# Designing a nanobody against elongation factor 1-beta

The target is elongation factor 1-beta from Candidatus Bathyarchaeota archaeon; the sequence shown may be one domain of it.

Target sequence: MKERLVMVQLKIFPENNEVNLEKLKRDITSVLPQTMNIKKIVEEDLAYGYKVLKAFITMPEETEGGTTKLEEIISSVSGVTQVDVELVWRYEF

The binder is a nanobody of 115 residues, and its starting version is the first template.

Starting binder sequence: QVQLVESGGGLVQAGGSLRLSCAASGFTISDYALAWYRQAPGKEREWVAAIISVLDEIKYADSVKGRFTISRDNAKNTVYLQMNSLKPEDTAVYYCYVTGYNDYWGQGTQVTVSA

This is the structural model for those sequences.
């Protein structure tokens, strides 16, 4: 039986406006287990010169720890100060 | 408060067409994934189609591919299901569904396809 996937929509807050966002995206990609896949990641201007990342990441619905595990993994990346889960929805129906 | 209201169901002969509407309130459809499900008498509710606006993705169940088209009108905050080449097997109550932190379902609209 194939695993059912959920889409997790997150905001990822860099430590400051000096964080290299292209490096940050690469670092985030490199730490995710193979079961967690980035479908889209975009930069959003939040305030004067400061940008956040908006990420759409799939993972198995039955992932141990749920979205908390994903949050912990991304929060461990150097240059990330905060991770907010905005939405979770069924990706495979 | 989130609400989904389906309309457009009815009785149609096989080979005919119907267009279902799902009017949404309490949220903006372009920020969420919306789907159509259906439930025939005595069967479990099954997925039919989904529109995932933030990813520009549209997905269909194999049983309806090529016959059904999901679409949206952001100005009316409404999702549609165009159902063509209808078969008796498509007879069901059709439900609109939105997912997020909580799942919300509409009340459903009956579609009956006569032979």
């Amino acid at each position: 039986m194939k695993e059912r996937l959920v889409m997790v929509q997150l905001k990822i807050f860099p430590e400051n406006n000096e964080v290299n966002l292209e490096k940050l995206k690469r670092d985030i990609t490199s730490v995710l287990p193979q079961t967690m896949n980035i479908k889209k990641i975009v930069e959003e201007d939040l305030a004067y010169g400061y940008k956040v990342l908006k990420a759409f990441i799939t993972m198995p619905e039955e992932t141990e720890g749920g979205t908390t595990k994903l949050e912990e993994i991304i929060s461990s990346v150097s240059g990330v100060t905060q991770v907010d889960v905005e939405l979770v929805w069924r990706y495979e129906f | 408060q989130v609400q989904l209201v389906e309309s457009g169901g009815g009785l149609v002969q096989a080979g005919g067409s119907l267009r279902l509407s799902c009017a949404a309130s309490g949220f903006t459809i372009s920020d969420y994934a919306l789907a159509w499900y259906r439930q025939a008498p005595g069967k479990e509710r099954e997925w039919v189609a989904a529109i995932i606006s933030v990813l520009d993705e549209i997905k269909y169940a194999d049983s309806v591919k090529g016959r059904f088209t999901i679409s949206r009108d952001n100005a009316k905050n409404t999702v549609y299901l165009q159902m063509n080449s209808l078969k008796p097997e498509d007879t069901a109550v059709y439900y609109c569904y939105v997912t997020g932190y909580n799942d919300y379902w509409g009340q459903g609209t009956q579609v009956t396809v006569s032979a």

Both chains are numbered sequentially as shown, so binder positions may differ from those in antibody numbering schemes. Every structure and every verdict on binding here is computed from a modeled interface; nothing has been measured.

## The site and the starting interface

The starting nanobody is modeled against a largely greasy, aromatic patch. The target's Lys40, Phe56, Leu87 and Trp89 lie in strands, while its Tyr91 and Phe93 lie in loops.

In the binder's CDR1, Tyr32 packs against Leu87, Ala33 against Trp89 and Ala35 against Phe93. In CDR2, Ala50 meets Phe93, Ile52 covers Trp89, Tyr91 and Phe93, and Leu55 rests on Lys40, Phe56 and Tyr91. Val54 packs on Phe56 and Trp89 while its backbone hydrogen-bonds to Lys40, and Glu57 hydrogen-bonds to Tyr91. CDR3 adds Thr99, against Trp89, and Tyr101, which packs on Leu87 and hydrogen-bonds to the backbone of Glu86. The framework residue Trp47 also reaches Phe93.

Each variant below is compared with the template current at that point.

## Asp31Asn/Ala33Leu

Put simply, Asp31Asn/Ala33Leu is predicted to make this binder stick to the target less tightly. Both positions are in CDR1. In the template, Asp31 only grazes the target's Gln9 and Leu87, while Ala33 packs on Trp89. The model finds no reliable placement for the variant, so its new contacts cannot be read. Leucine's extra bulk beside Trp89 may be the problem, but the pair does not separate the two effects. The template stays.

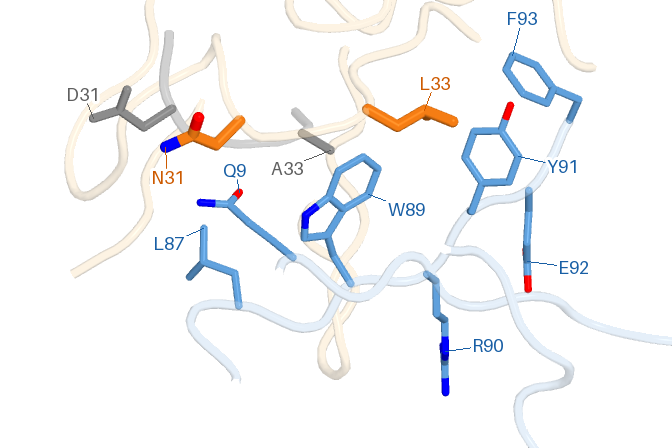
Asp31Asn/Ala33Leu, with the old side chains in gray, the new ones in orange and target residues, including Leu87, Trp89 and Phe93, in blue. Dashes in these pictures mark polar contacts in a single prediction; the text goes by what most predictions agree on, which may be fewer bonds.

## Glu57Pro

Carrying Glu57Pro, the binder is probably a weaker binder than the template. Glu57, in CDR2, hydrogen-bonds to the target's Tyr91. Proline has no polar side chain to replace that bond, which may explain the loss, although the variant's own pose is too uncertain to show what happens instead. The template stays.

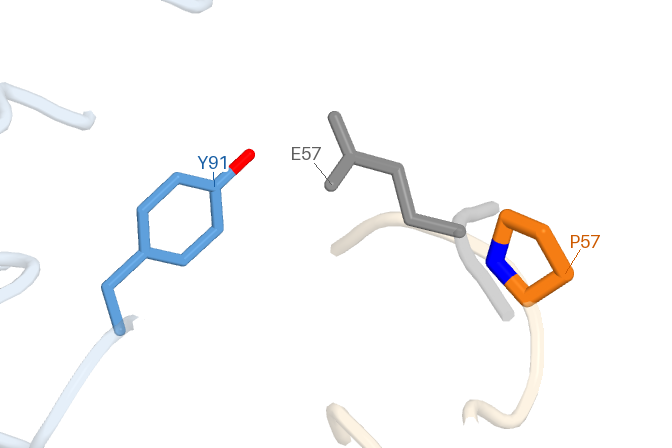
Glu57Pro in CDR2, shown with the target's Tyr91.

## Asp31Leu

Next to the template, the Asp31Leu variant is predicted to bind the target worse. This replacement tests CDR1 position 31 alone, exchanging a charged side chain for a larger, greasy one. Asp31 has only light contact with Gln9 and Leu87, so little packing is at stake. Leucine may simply be a poor fit at this edge, but with no dependable pose the contacts do not settle it. The template stays.

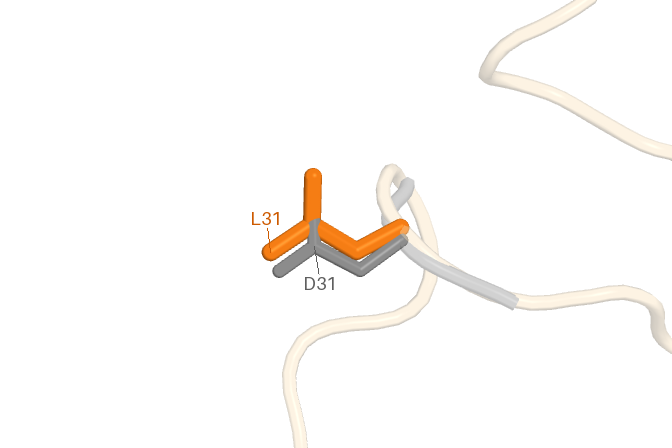
Asp31Leu, laid onto the earlier design's pose, with no target residue close enough to be drawn.

## Ala50Glu/Tyr101Lys

For the Ala50Glu/Tyr101Lys variant, predicted affinity for the target falls relative to the template. Ala50, in CDR2, packs on Phe93; Tyr101, in CDR3, packs on Leu87 and hydrogen-bonds to the backbone of Glu86. Both replacements put a charge where the template meets a greasy target residue, a likely reason for the drop. The model offers no trustworthy pose, and the two effects cannot be told apart. The template stays.

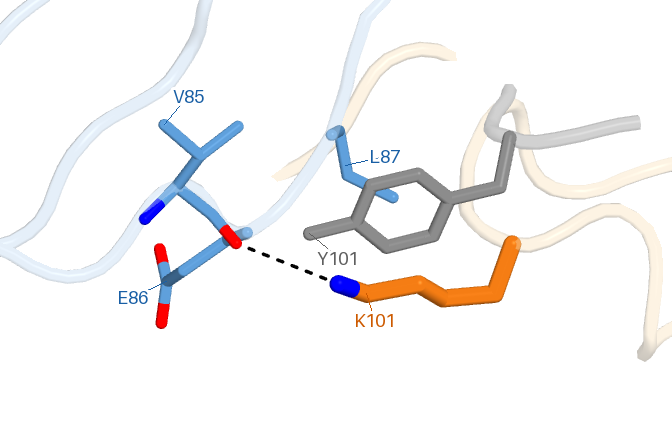
The Tyr101Lys replacement, shown with the target's Val85, Glu86 and Leu87.

## Ala35Thr/Tyr101Val

Checked in silico, Ala35Thr/Tyr101Val looks like a wash, with predicted binding about the same as the template's. In CDR1, Thr35 now touches Phe93 only lightly where Ala35 packed on it. In CDR3, Val101 keeps faint contact with Glu86 and Leu87 but gives up tyrosine's hydrogen bond. Meanwhile the binder's Lys59 begins to pack on Phe93, which may offset some of the loss. The template is unchanged.

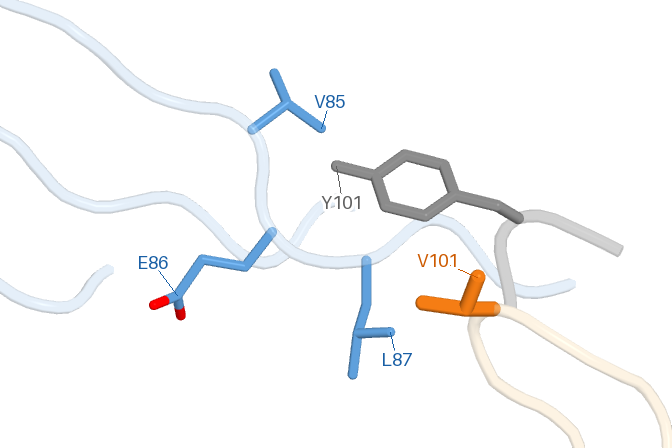
The Tyr101Val replacement, shown with the target's Val85, Glu86 and Leu87.

## Tyr101Trp

In the Tyr101Trp variant, predicted recognition of the target is about equal to that of the template. Here CDR3 position 101 changes alone. Tryptophan loses the hydrogen bond to the backbone of Glu86 and makes only light contact with Leu87, so greater aromatic size brings no extra packing there. Elsewhere, Leu55 gains a contact with Lys39. The level result suggests that tyrosine's hydrogen bond is not essential. The template is unchanged.

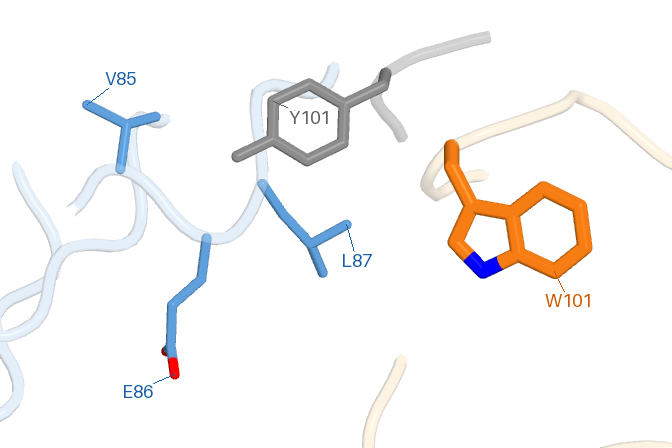
Tyr101Trp in CDR3, shown with the target's Val85, Glu86 and Leu87.

## Tyr32Met/Ala33Phe

Put simply, Tyr32Met/Ala33Phe is expected to make this binder stick to the target less tightly. These CDR1 neighbors face different target residues: Tyr32 packs on Leu87, Ala33 on Trp89. One replacement removes an aromatic ring, and the other adds one where the template has only a methyl group. Crowding at position 33 is a plausible cause, but the pose is unreliable and the changes came together. The template stays.

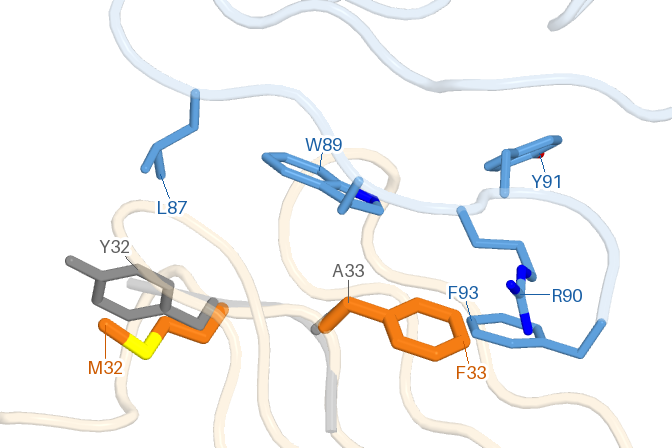
Tyr32Met/Ala33Phe, laid onto the earlier design's pose, with target residues including Leu87, Trp89 and Phe93.

## Val54Ile/Thr99Met

Carrying Val54Ile/Thr99Met, the binder is probably a stronger binder than the template. In CDR2, Ile54 keeps its backbone hydrogen bond to Lys40 and its packing on Phe56, though not valine's contact with Trp89. In CDR3, Met99 still packs on Trp89. Around them, Leu55 gains Lys39 but loses Phe56, and Lys59 takes up packing on Phe93 as Ala35 gives it up. Larger hydrophobic side chains probably suit this greasy surface, but the gain belongs to the pair. Both replacements are carried into the new template.

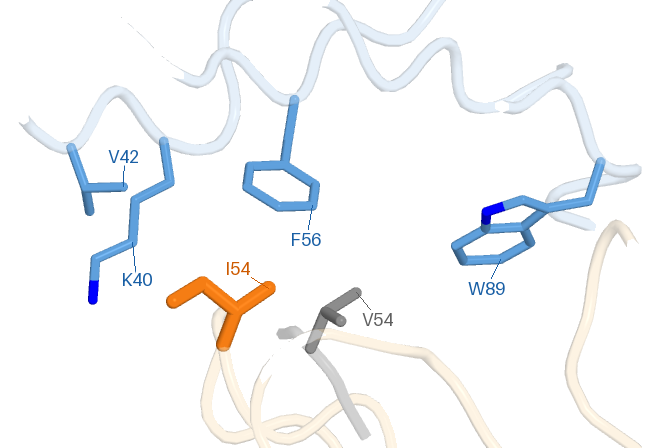
The Val54Ile replacement, shown with the target's Lys40, Val42, Phe56 and Trp89.

## Ile54Phe/Lys59Val

Next to the new template, the Ile54Phe/Lys59Val variant is predicted to bind the target far worse. Both changes are in CDR2. Ile54 packs on Phe56 and hydrogen-bonds through its backbone to Lys40; Lys59 packs on Phe93. Phenylalanine may be too large for position 54, while valine shortens the reach at 59. Without a dependable pose, neither can be singled out. The template stays.

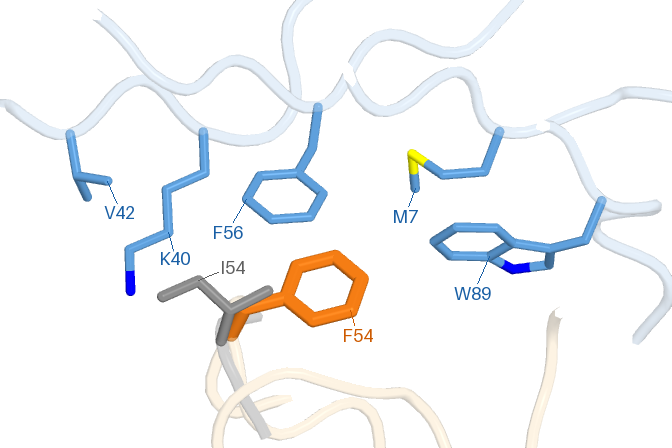
The Ile54Phe replacement, shown with target residues including Met7, Lys40, Phe56 and Trp89.

## Tyr32Leu/Met99Leu

For the Tyr32Leu/Met99Leu variant, predicted affinity stays about level with the template's. In CDR1, Leu32 only brushes Leu87, where Tyr32 packed on it. In CDR3, Leu99 holds Trp89 and adds Phe93, and Leu55 regains Phe56. The new packing may make up for the weaker contact at 32, since all of these side chains are hydrophobic. The template is unchanged.

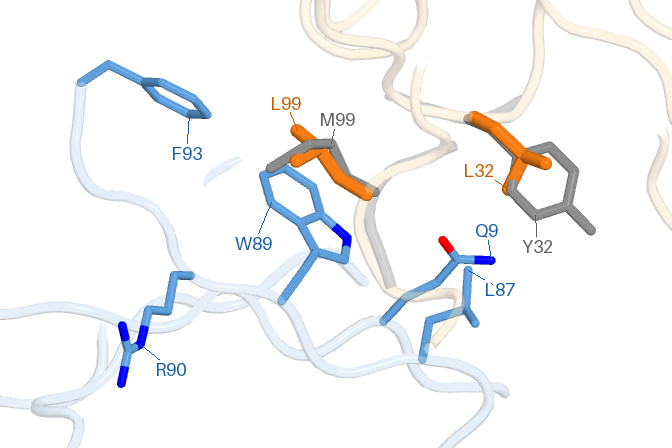
Tyr32Leu/Met99Leu, shown with target residues including Leu87, Trp89 and Phe93.

## Ile52Met/Met99Thr

Checked in silico, Ile52Met/Met99Thr looks like a binder downgrade. Ile52, in CDR2, covers Trp89, Tyr91 and Phe93; Met52 packs only on Tyr91. Thr99, in CDR3, still meets Trp89. Ala35, Tyr37 and Tyr97 all gain packing on Phe93, while Lys59 loses it. Those gains evidently do not compensate in the prediction, perhaps because Ile52's broad hydrophobic contact is lost, though the return to the smaller, more polar threonine could also contribute. The template stays.

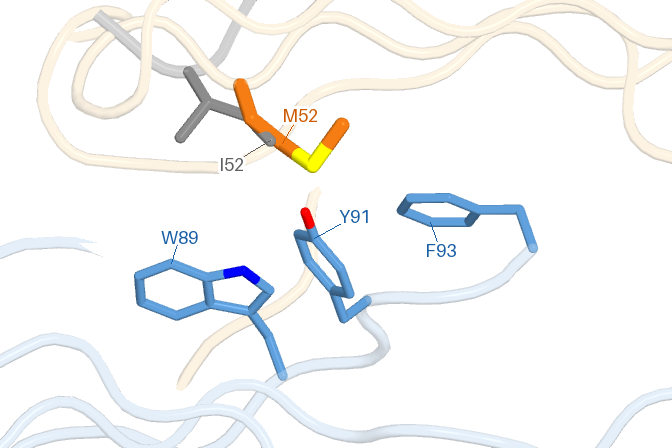
The Ile52Met replacement, shown with the target's Trp89, Tyr91 and Phe93.

## Ala50Phe/Tyr101Phe

In the Ala50Phe/Tyr101Phe variant, predicted recognition of the target is improved over the template. Ala50, in CDR2, packs only on Phe93; Phe50 spreads over Trp89, Tyr91 and Phe93. In CDR3, Phe101 keeps the packing on Leu87. Glu57 now packs on Tyr91 and Lys59 forms a salt bridge with Glu92, while Ile52 and Lys59 both lose Phe93. The larger hydrophobic surface at 50 probably helps, but the changes were not tested apart. Both are carried into the new template.

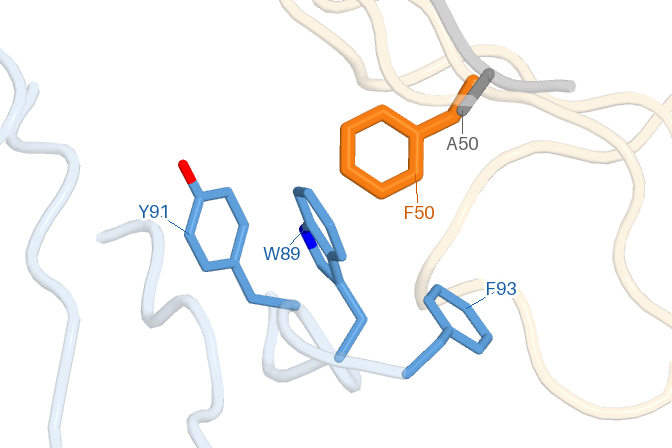
The Ala50Phe replacement, shown with the target's Trp89, Tyr91 and Phe93.

## Leu55Pro

Put simply, Leu55Pro is predicted to make this binder stick to the target far less tightly. Leu55, in CDR2, packs on Lys39, Lys40 and Phe56. Proline is more compact and stiffens the backbone, so it probably cannot cover the same surface. The model gives no reliable pose to confirm this. The template stays.

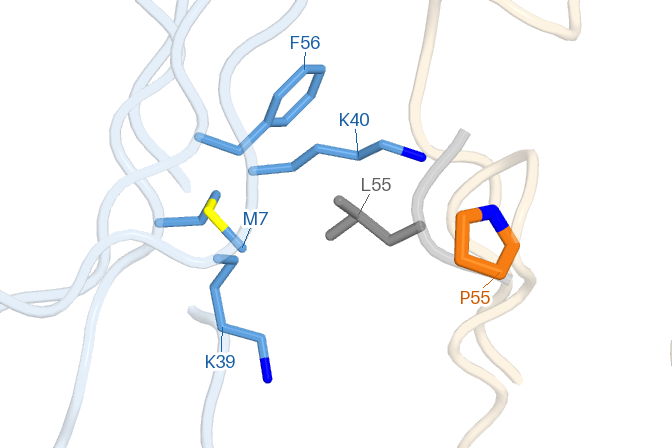
Leu55Pro, laid onto the earlier design's pose, with the target's Met7, Lys39, Lys40 and Phe56.

## Asp31Ala

Carrying Asp31Ala, the binder is probably about as strong a binder as the template. In this template, CDR1's Asp31 forms a salt bridge with the target's Lys54. Alanine removes it, leaving light touches on Gln9, Lys54 and Phe56. The level prediction suggests that this charge pair contributes little overall. The template is unchanged.

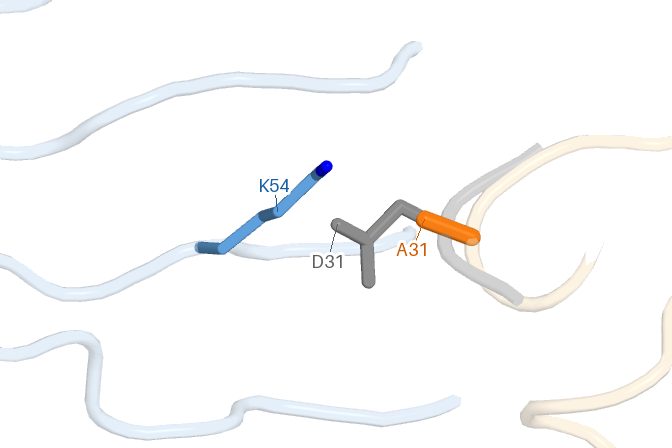
Asp31Ala in CDR1, shown with the target's Lys54.

## Phe50Tyr/Gly100Arg

Next to the template, the Phe50Tyr/Gly100Arg variant is predicted to bind the target far worse. Phe50, in CDR2, packs on Trp89, Tyr91 and Phe93; Gly100, in CDR3, lightly touches Leu87, Val88 and Trp89. Tyrosine adds a polar hydroxyl at the first position, and arginine adds a long, charged side chain at the second. Either could disturb a greasy contact, but the pose is unreliable and the pair hides which matters more. The template stays.

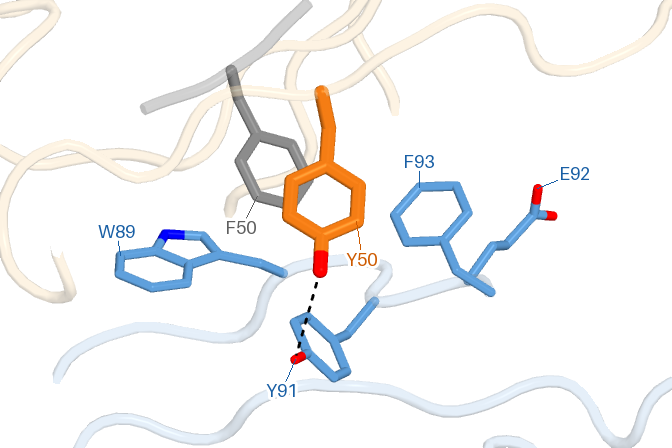
The Phe50Tyr replacement, shown with the target's Trp89, Tyr91, Glu92 and Phe93.

## Leu55Asp

For the Leu55Asp variant, predicted affinity falls far below the template's. Leu55 packs on Lys39, Lys40 and Phe56 from CDR2. An acid might seem suited to two lysines, but aspartate lacks leucine's greasy surface, and that loss probably outweighs any attraction between charges. No trustworthy pose emerges to show its actual contacts. The template stays.

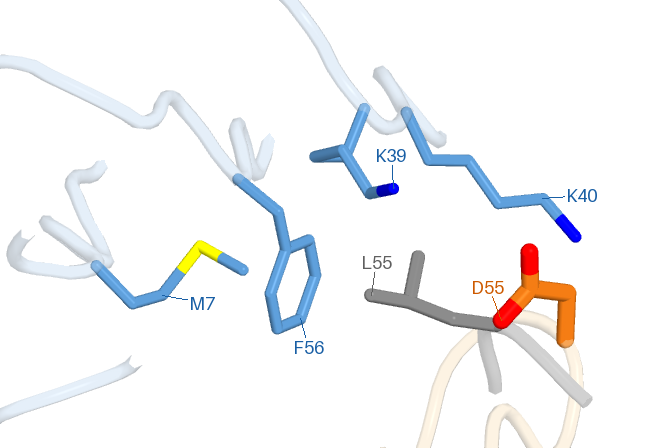
Leu55Asp, laid onto the earlier design's pose, with the target's Met7, Lys39, Lys40 and Phe56.

## Phe50Leu

Checked in silico, Phe50Leu looks like a binder upgrade. This CDR2 replacement stands alone, so the predicted gain is its own. Yet Leu50 touches Trp89 and Phe93 only lightly, where Phe50 packed on both and on Tyr91. The contacts therefore do not explain the improvement; a less bulky hydrophobic side chain may simply fit better. Leu50 is carried into the new template.

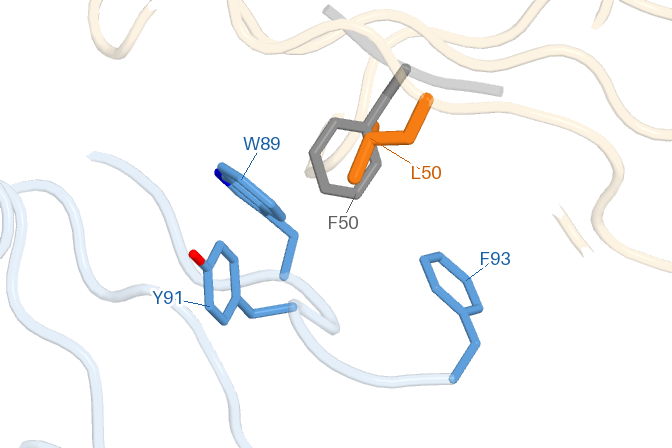
Phe50Leu in CDR2, shown with the target's Trp89, Tyr91 and Phe93.

## Tyr32Phe/Ala33Val

In the Tyr32Phe/Ala33Val variant, predicted recognition of the target is far poorer than in the template. Tyr32 packs on Leu87 and Ala33 on Trp89, both from CDR1. Phenylalanine removes only a hydroxyl, while valine adds bulk beside Trp89. That bulk is a reasonable suspect, but the pair leaves the cause open, and the pose is too uncertain to help. The template stays.

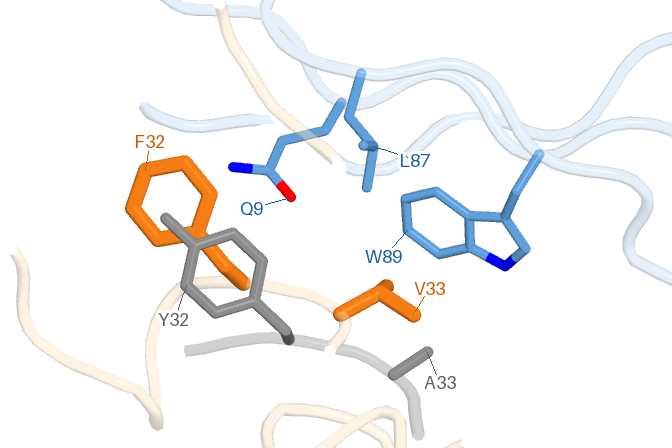
Tyr32Phe/Ala33Val, shown with the target's Gln9, Leu87 and Trp89.

## The final design

The best design overall is the template carrying Ala50Leu, Val54Ile, Thr99Met and Tyr101Phe relative to the start. It is predicted to bind far better than the starting nanobody, with moderate confidence in the modeled interface.

Final binder sequence: QVQLVESGGGLVQAGGSLRLSCAASGFTISDYALAWYRQAPGKEREWVALIISILDEIKYADSVKGRFTISRDNAKNTVYLQMNSLKPEDTAVYYCYVMGFNDYWGQGTQVTVSA

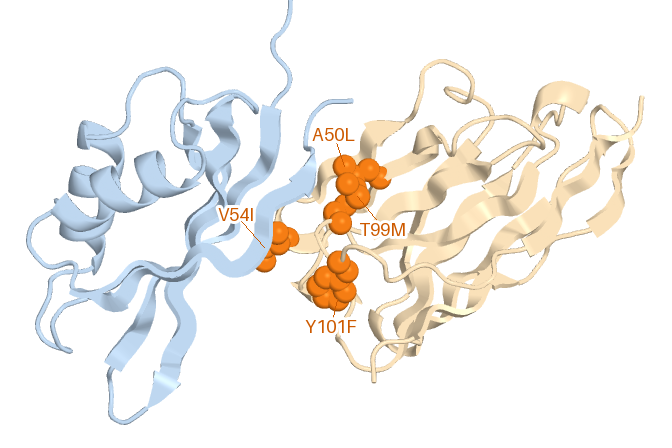
The whole final complex, with the target in pale blue, the binder in pale orange and the side chains that differ from the start as orange spheres.

## What this target wants from a binder

The predictions favor a hydrophobic CDR2 framed by a few well-placed charges. Position 55 gives the clearest lesson: keep leucine over Lys39 and Lys40, since proline and aspartate, each tested alone, are both predicted to be far worse. At position 50, leucine is favored over phenylalanine in a direct comparison. Glutamate and tyrosine appear only in losing pairs there, so avoiding polar groups is sensible but less certain.

Isoleucine at 54 belongs to a favorable pair, and phenylalanine there to a very poor one; a medium-sized aliphatic side chain is the safer choice. Isoleucine at 52 also looks worth keeping, although methionine was tried only alongside another change. Glu57 should stay: proline alone is predicted to hurt, and in the final model the glutamate pairs with Lys39 and hydrogen-bonds to Tyr91. Lys59 forms a salt bridge with Glu92, but its value was never isolated.

In CDR3, position 99 appears to suit methionine or leucine against Trp89. Position 101 accepts several hydrophobic side chains near Leu87, and a hydrogen bond to Glu86 seems dispensable; lysine there appears only in a losing pair.

In CDR1, alanine at 33 is the cautious choice beside Trp89, because every variant with a larger residue there is predicted to be worse, though always with a neighboring change. Position 32 can probably be leucine as well as tyrosine. Position 31 tolerates alanine in a later template, whereas leucine was unfavorable in the starting one. Overall, the predictions favor compact, greasy contacts with the aromatic patch, charges kept to its edges, and no added bulk where the fit already looks close.